A histidine on a strand of the target, a YtkA-like domain-containing protein, is the landmark of this site, which also takes in a proline–alanine loop and a stretch of mixed acidic and hydrophobic side chains. The binder is a nanobody. All structures and binding effects here are computed, not measured.

Target sequence: MSDRTLMLTLAVATSLVGCSAEEARPMPEPQAVTSQAGGFHVQWQPSVAPLPLNESFDATLWLKTSADGTPIEGARLSIDCRMPAHRHGMLQEVEVTDEGQGRYRVLGLLCHMVGHWVLHVDLTRGAVTERAQFDLIVE

Starting binder: EVQLVESGGGLVQPGGSLRLSCAASGGSISTNAMGWFRQAPGKEREFVAAIIVSLGRTAYADSVKGRFTISADNSKNTAYLQMNSLKPEDTAVYYCAKRNSGDYADWGQGTLVTVSS

Modelled complex:
């Protein structure tokens, strides 16, 4: 099988990692990390690359338990993007939608300054909150 | 805790170049982010540049864009700051720093760069 069912057309394979329709070019690379305490694994993919300066954008997250890879559904998530060099967070709130199978849509991310940002993904289950972080660049 | 040691600072004329190095031990430069900051006498420490080594992505302060380049060599566990077209206002103590979780928490002792005729 060629690495390209290309000539066939088939832009088909909408596979999992849950890609939404993409308008910007090029498609951003997804990143994955394990949470700081090791309890969950998260993959993140913004809707656009490079990340826009002072313009709202969306993202998709995929959460799963580190122990056995089970998708985490019904998660209580708190999402924030902060600049570690400036101790500043986003100027607006995000909206998070659980899309099932461990996939979450995040609407309204906004990075208003050029530089190094950190996306904070806080997962609360019961009385315990656990954090995963991604380093980001806004140019 | 990651130990960071800067080197390469010195006295240079305006328009000159210097290359700073930041050798890390006790942890890998390829996790999370590495950054360079500087502090001029009487001023607050300011951001200069950052690199996310695993992604090859960089960020720069506006004051140094086009003149400074941050890079990393994983095999030597070392980050670099190439400083070209230096100006007197670049005079400062330059610090390298590493982010592991939270904010930048591991810092070098600093290396002095003086740009003067």

Numbering is sequential along each chain and follows no antibody scheme. At the start, that histidine, target His116, touches binder Ala50 and hydrogen-bonds to binder Tyr104. The binder's CDR2 loop lies over target Ile137, its CDR3 covers target Pro84, and its framework meets target Ala85. Each mutant is compared with its parent, the best binder so far.

Mutating aspartate 103 to leucine and tyrosine 104 to asparagine, both in CDR3, gives predicted binding about equivalent to the parent's. Both old side chains rest on target Pro84, which their replacements only graze, and the hydrogen bond to target His116 disappears. New contacts, including binder Ala33 and Arg99 against that histidine, may compensate. The parent stays.

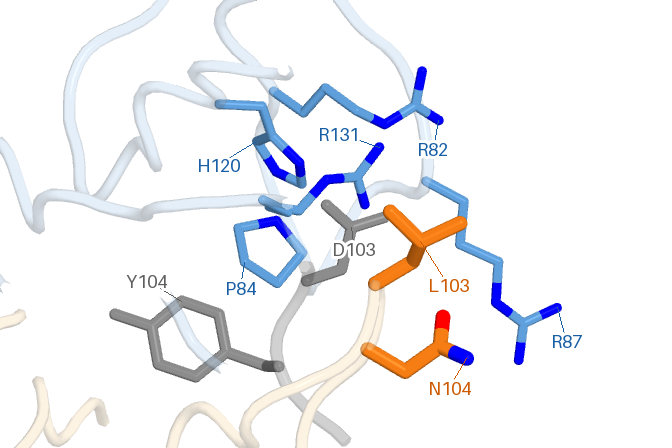
Aspartate 103 to leucine and tyrosine 104 to asparagine near target Arg82, Pro84 and Arg87, with old side chains gray, new ones orange and target residues blue. Dashes in these pictures mark polar contacts in a single prediction; some don't hold up in repeat predictions, and the text doesn't count them.

After leucine 55 to histidine and threonine 58 to phenylalanine in CDR2, predicted affinity is greatly reduced. In the parent, Leu55 leans on target Gln31, while Thr58 skims target Ile137 and Glu139. The mutant cannot be placed reliably, so blaming polarity at 55 or bulk at 58 is conjecture. Neither is kept.

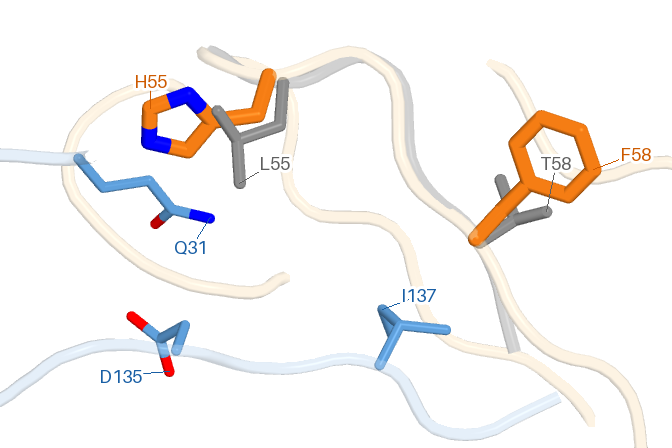
Leucine 55 to histidine and threonine 58 to phenylalanine, with target Gln31, Asp135 and Ile137.

For the binder carrying arginine 99 to serine and aspartate 103 to glutamate, modelled association is favored over the parent's. Binder Arg99 had contacted target Pro84 and Val118, hydrogen-bonded to target Gln133 and formed a salt bridge with target Asp135. Both new CDR3 residues make only light contact, but binder Ala33, Phe47 and Tyr104 gain packing on target His116, Gly115 and Ala85, respectively, as a few other contacts lapse. Perhaps the binder seats better without having to bury an arginine, though neither mutation is tested alone. This becomes the parent.

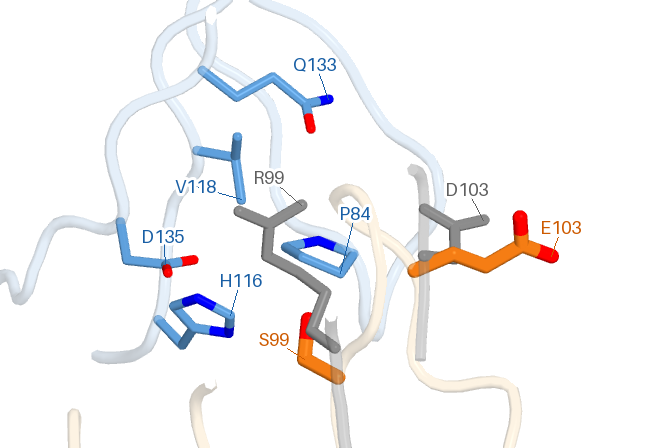
Arginine 99 to serine and aspartate 103 to glutamate, with target Pro84, His116, Gln133 and Asp135.

Threonine 58 to alanine with tyrosine 104 to aspartate likely means much worse binding, by prediction. The parent's Thr58 is peripheral, but its Tyr104 spans target Pro84, Ala85 and His116. No dependable pose emerges, although a short, charged carboxylate would plausibly cover this patch poorly. The parent is retained.

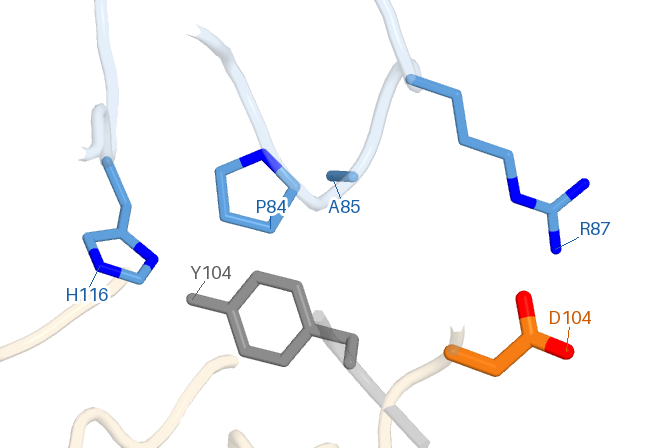
Tyrosine 104 to aspartate, with target Pro84, Ala85, Arg87 and His116.

Against the parent, threonine 58 to valine with serine 99 to leucine is computed to be far worse. Both original residues make only glancing contacts, binder Ser99 with target Pro84 and His116, and the mutant's placement is uncertain. The contacts do not explain the loss, and the pair is dropped.

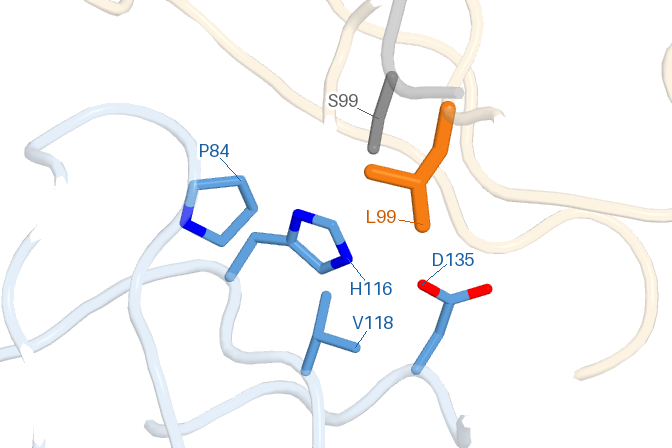
Serine 99 to leucine, with target Pro84, His116, Val118 and Asp135.

Expected affinity after isoleucine 52 to serine and arginine 57 to tyrosine falls steeply. In the parent's CDR2, Ile52 lies across target Asp135, Leu136 and Ile137, while Arg57 rests on target Ile137 and pairs with target Glu139. There is no trustworthy mutant structure, but serine offers little hydrophobic surface and tyrosine no positive charge, so either could loosen the hold on this strand. Both are discarded.

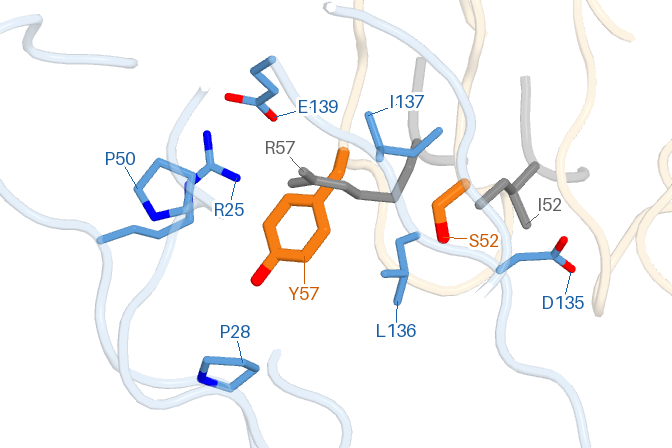
Isoleucine 52 to serine and arginine 57 to tyrosine, with target Asp135, Leu136, Ile137 and Glu139.

With serine 99 to threonine and glutamate 103 to glutamine, predicted association is strongly disfavored relative to the parent. Binder residue 99 still brushes target His116, though no longer Pro84, and binder residue 103 still brushes target Pro84. The binder's Gly102 even gains a backbone hydrogen bond to target Gln133. Such small shifts leave the large loss unexplained. The parent stands.

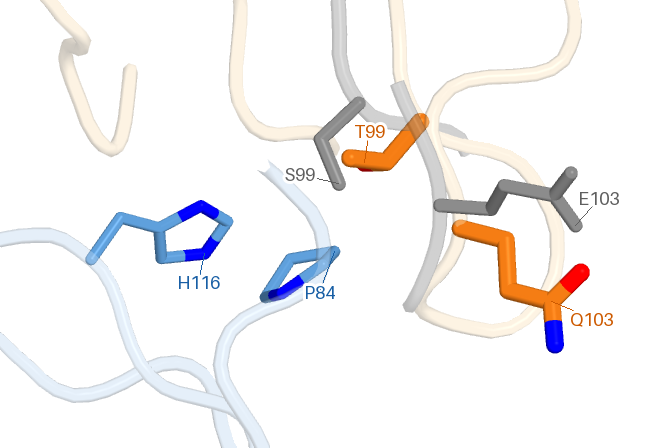
Serine 99 to threonine and glutamate 103 to glutamine, with target Pro84 and His116.

The forecast for arginine 57 to alanine with tyrosine 104 to glutamine is worse binding. Binder Ala57 gives up the salt bridge to target Glu139 and scarcely reaches target Ile137. Binder Gln104 keeps only a trace of contact with target Pro84, losing Ala85 and His116. New polar contacts, including a salt bridge from binder Glu103 to target Arg131, apparently cannot repay these losses, and the mutant is set aside.

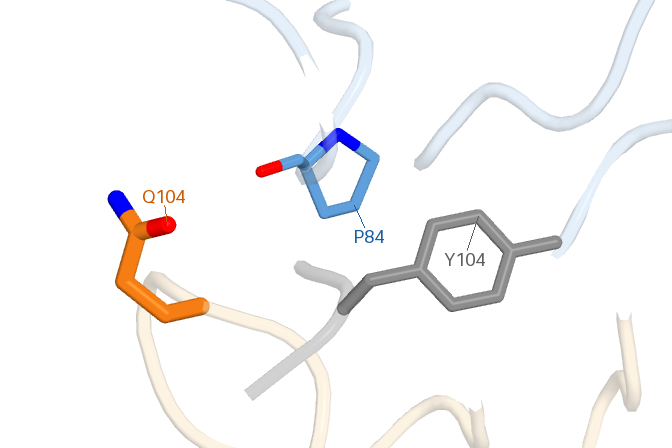
Tyrosine 104 to glutamine, with target Pro84.

Changing alanine 33 to threonine and serine 99 to tryptophan gives far worse modelled binding than the parent's. Binder Ala33, in CDR1, sits against target His116, which binder Ser99 also grazes. Larger side chains might crowd that histidine, though there is no reliable pose to confirm it. Neither carries forward.

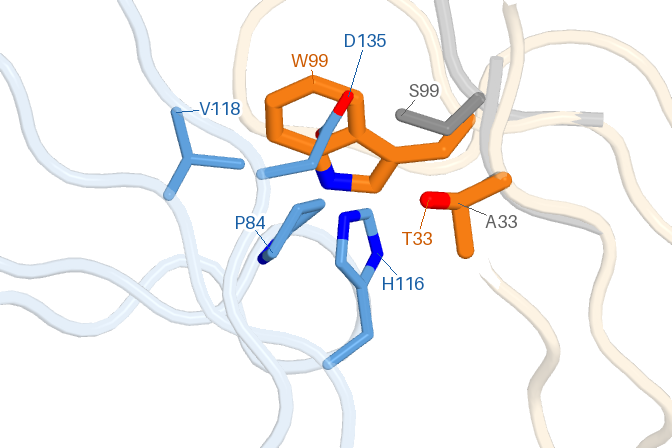
Alanine 33 to threonine and serine 99 to tryptophan, with target Pro84, His116, Val118 and Asp135.

After threonine 58 to alanine and serine 101 to asparagine, predicted affinity improves. Binder Ser101 only skimmed target Gln36 and Gln133, whereas the longer asparagine hydrogen-bonds to Gln36, a plausible source of the gain. Binder position 58 keeps its faint contacts, and its contribution is not isolated. Since Ala58 is tolerated here, Asp104 is the likelier cause of the earlier loss when those two came together. This mutant is the new parent.

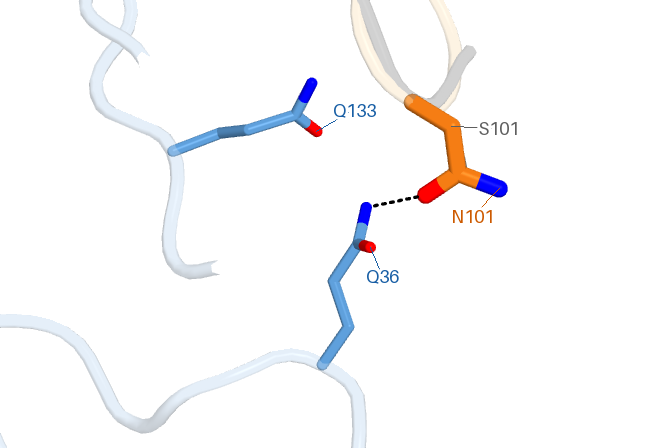
Serine 101 to asparagine, with target Gln36 and Gln133.

For the binder carrying isoleucine 52 to phenylalanine and alanine 59 to threonine, computed association is heavily disfavored. Both parent residues press on target Ile137, and binder Ala59 also meets target Gly115. The mutant finds no convincing placement, perhaps because this CDR2 surface has little room for extra bulk. The parent remains.

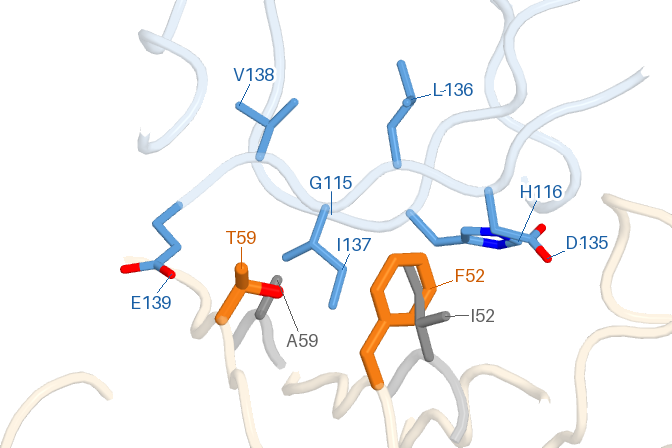
Isoleucine 52 to phenylalanine and alanine 59 to threonine, with target Gly115, Asp135, Leu136 and Ile137.

For arginine 57 to lysine with glycine 102 to asparagine, the prediction is essentially no change. Binder Lys57 lies on target Ile137 as the arginine does, which in this parent's model lacks its salt bridge. Either long, positive side chain seems to serve. Binder Asn102 still grazes target Pro84 and trades faint contacts with target Val118 and Gln133 for His120 and Arg131. Contacts gained elsewhere bring no clear advantage, and the parent is kept.

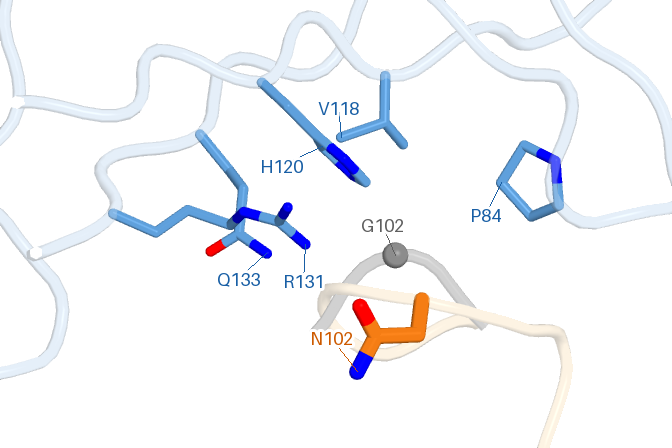
Glycine 102 to asparagine, with target Pro84, Val118, His120, Arg131 and Gln133.

Compared with the parent, alanine 33 to histidine with alanine 58 to tyrosine is predicted to bind far worse. Rings replace two binder methyl groups, one against target His116 and one near target Ile137 and Glu139. Crowding at either is a reasonable guess, as the mutant's pose is unresolved. Both mutations are left behind.

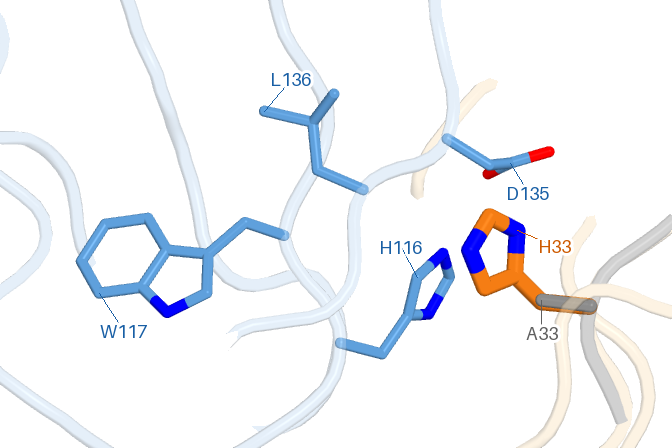
Alanine 33 to histidine, with target His116, Trp117, Asp135 and Leu136.

Modelled affinity after glycine 56 to aspartate in CDR2 and alanine 105 to aspartate in CDR3 is improved. Neither position holds a consistent target contact before or after, so direct contacts offer no explanation. Elsewhere, binder Asn32 recovers a hydrogen bond to target Asp135 and binder Leu55 returns to target Gln31, possibly through altered loop shape. The pair joins the parent.

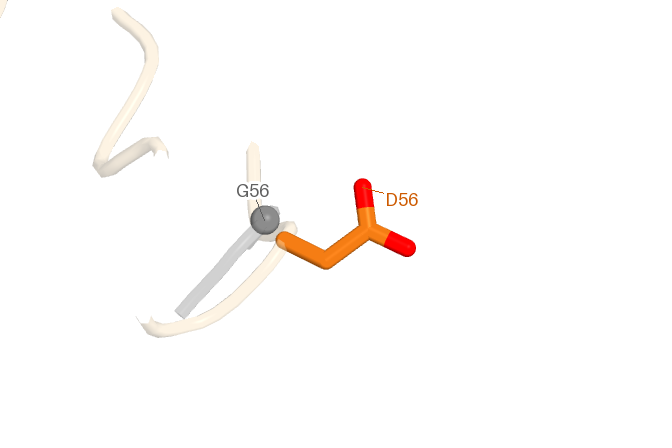
Glycine 56 to aspartate, with no target residue close enough to draw.

With alanine 50 to tyrosine and asparagine 101 to histidine, expected association is strongly disfavored. The parent's Ala50 lightly touches target His116 and Ile137, and its Asn101 now only skims target Gln36 and Gln133. Tyrosine may be too large for that spot, but without a credible pose neither mutation can be singled out. The parent is unchanged.

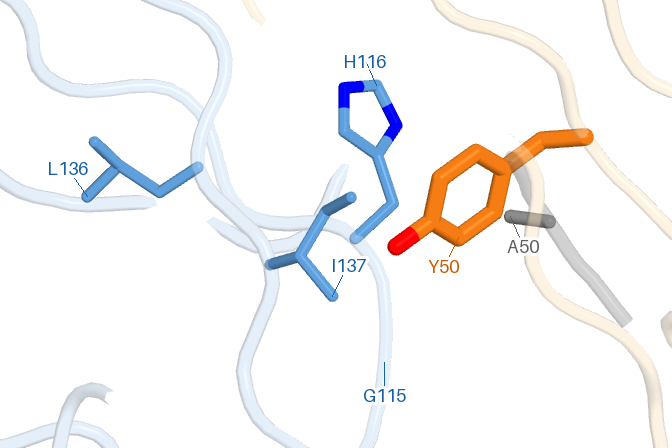
Alanine 50 to tyrosine, with target Gly115, His116, Leu136 and Ile137.

The best design overall therefore carries Asp56, Ala58, Ser99, Asn101, Glu103 and Asp105. It is predicted to bind far better than the starting binder, and its interface is modelled with confidence.

Final binder: EVQLVESGGGLVQPGGSLRLSCAASGGSISTNAMGWFRQAPGKEREFVAAIIVSLDRAAYADSVKGRFTISADNSKNTAYLQMNSLKPEDTAVYYCAKSNNGEYDDWGQGTLVTVSS

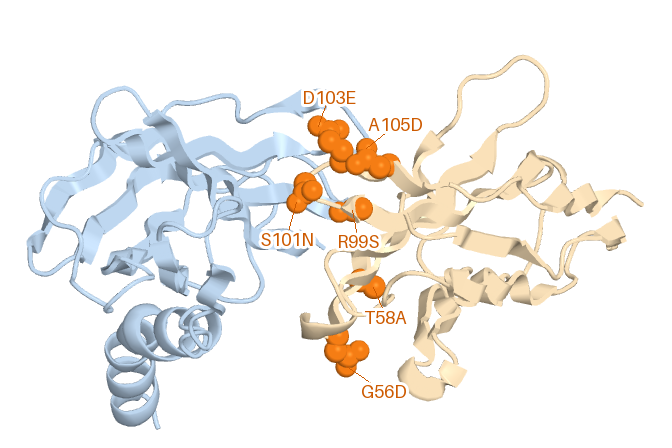
The whole final complex, with the target pale blue, the binder pale orange and side chains that differ from the start as orange spheres.

The predictions favor a binder that fits closely over two patches. Around target Pro84, Ala85, Gly115 and His116, the binder uses an aromatic hydrogen-bonding Tyr104, a small Ala33, and framework Phe37 and Phe47. Along target Asp135 to Glu139, it uses an aliphatic Ile52, a small Ala59, a long positive side chain at 57 and a hydrogen-bonding Asn32, with binder Leu55 reaching target Gln31. Ser99 with Glu103, Ala58 with Asn101, and Asp56 with Asp105 are favored as pairs in the binder.

The predictions argue against enlarging binder positions 33, 50 and 59, or placing valine or an aromatic residue at 58, serine or phenylalanine at 52, and threonine, leucine or tryptophan at 99. They also disfavor aspartate or glutamine at 104, although asparagine is tolerated there in one mutant. Since every mutation comes with a partner, each single-position lesson remains an inference.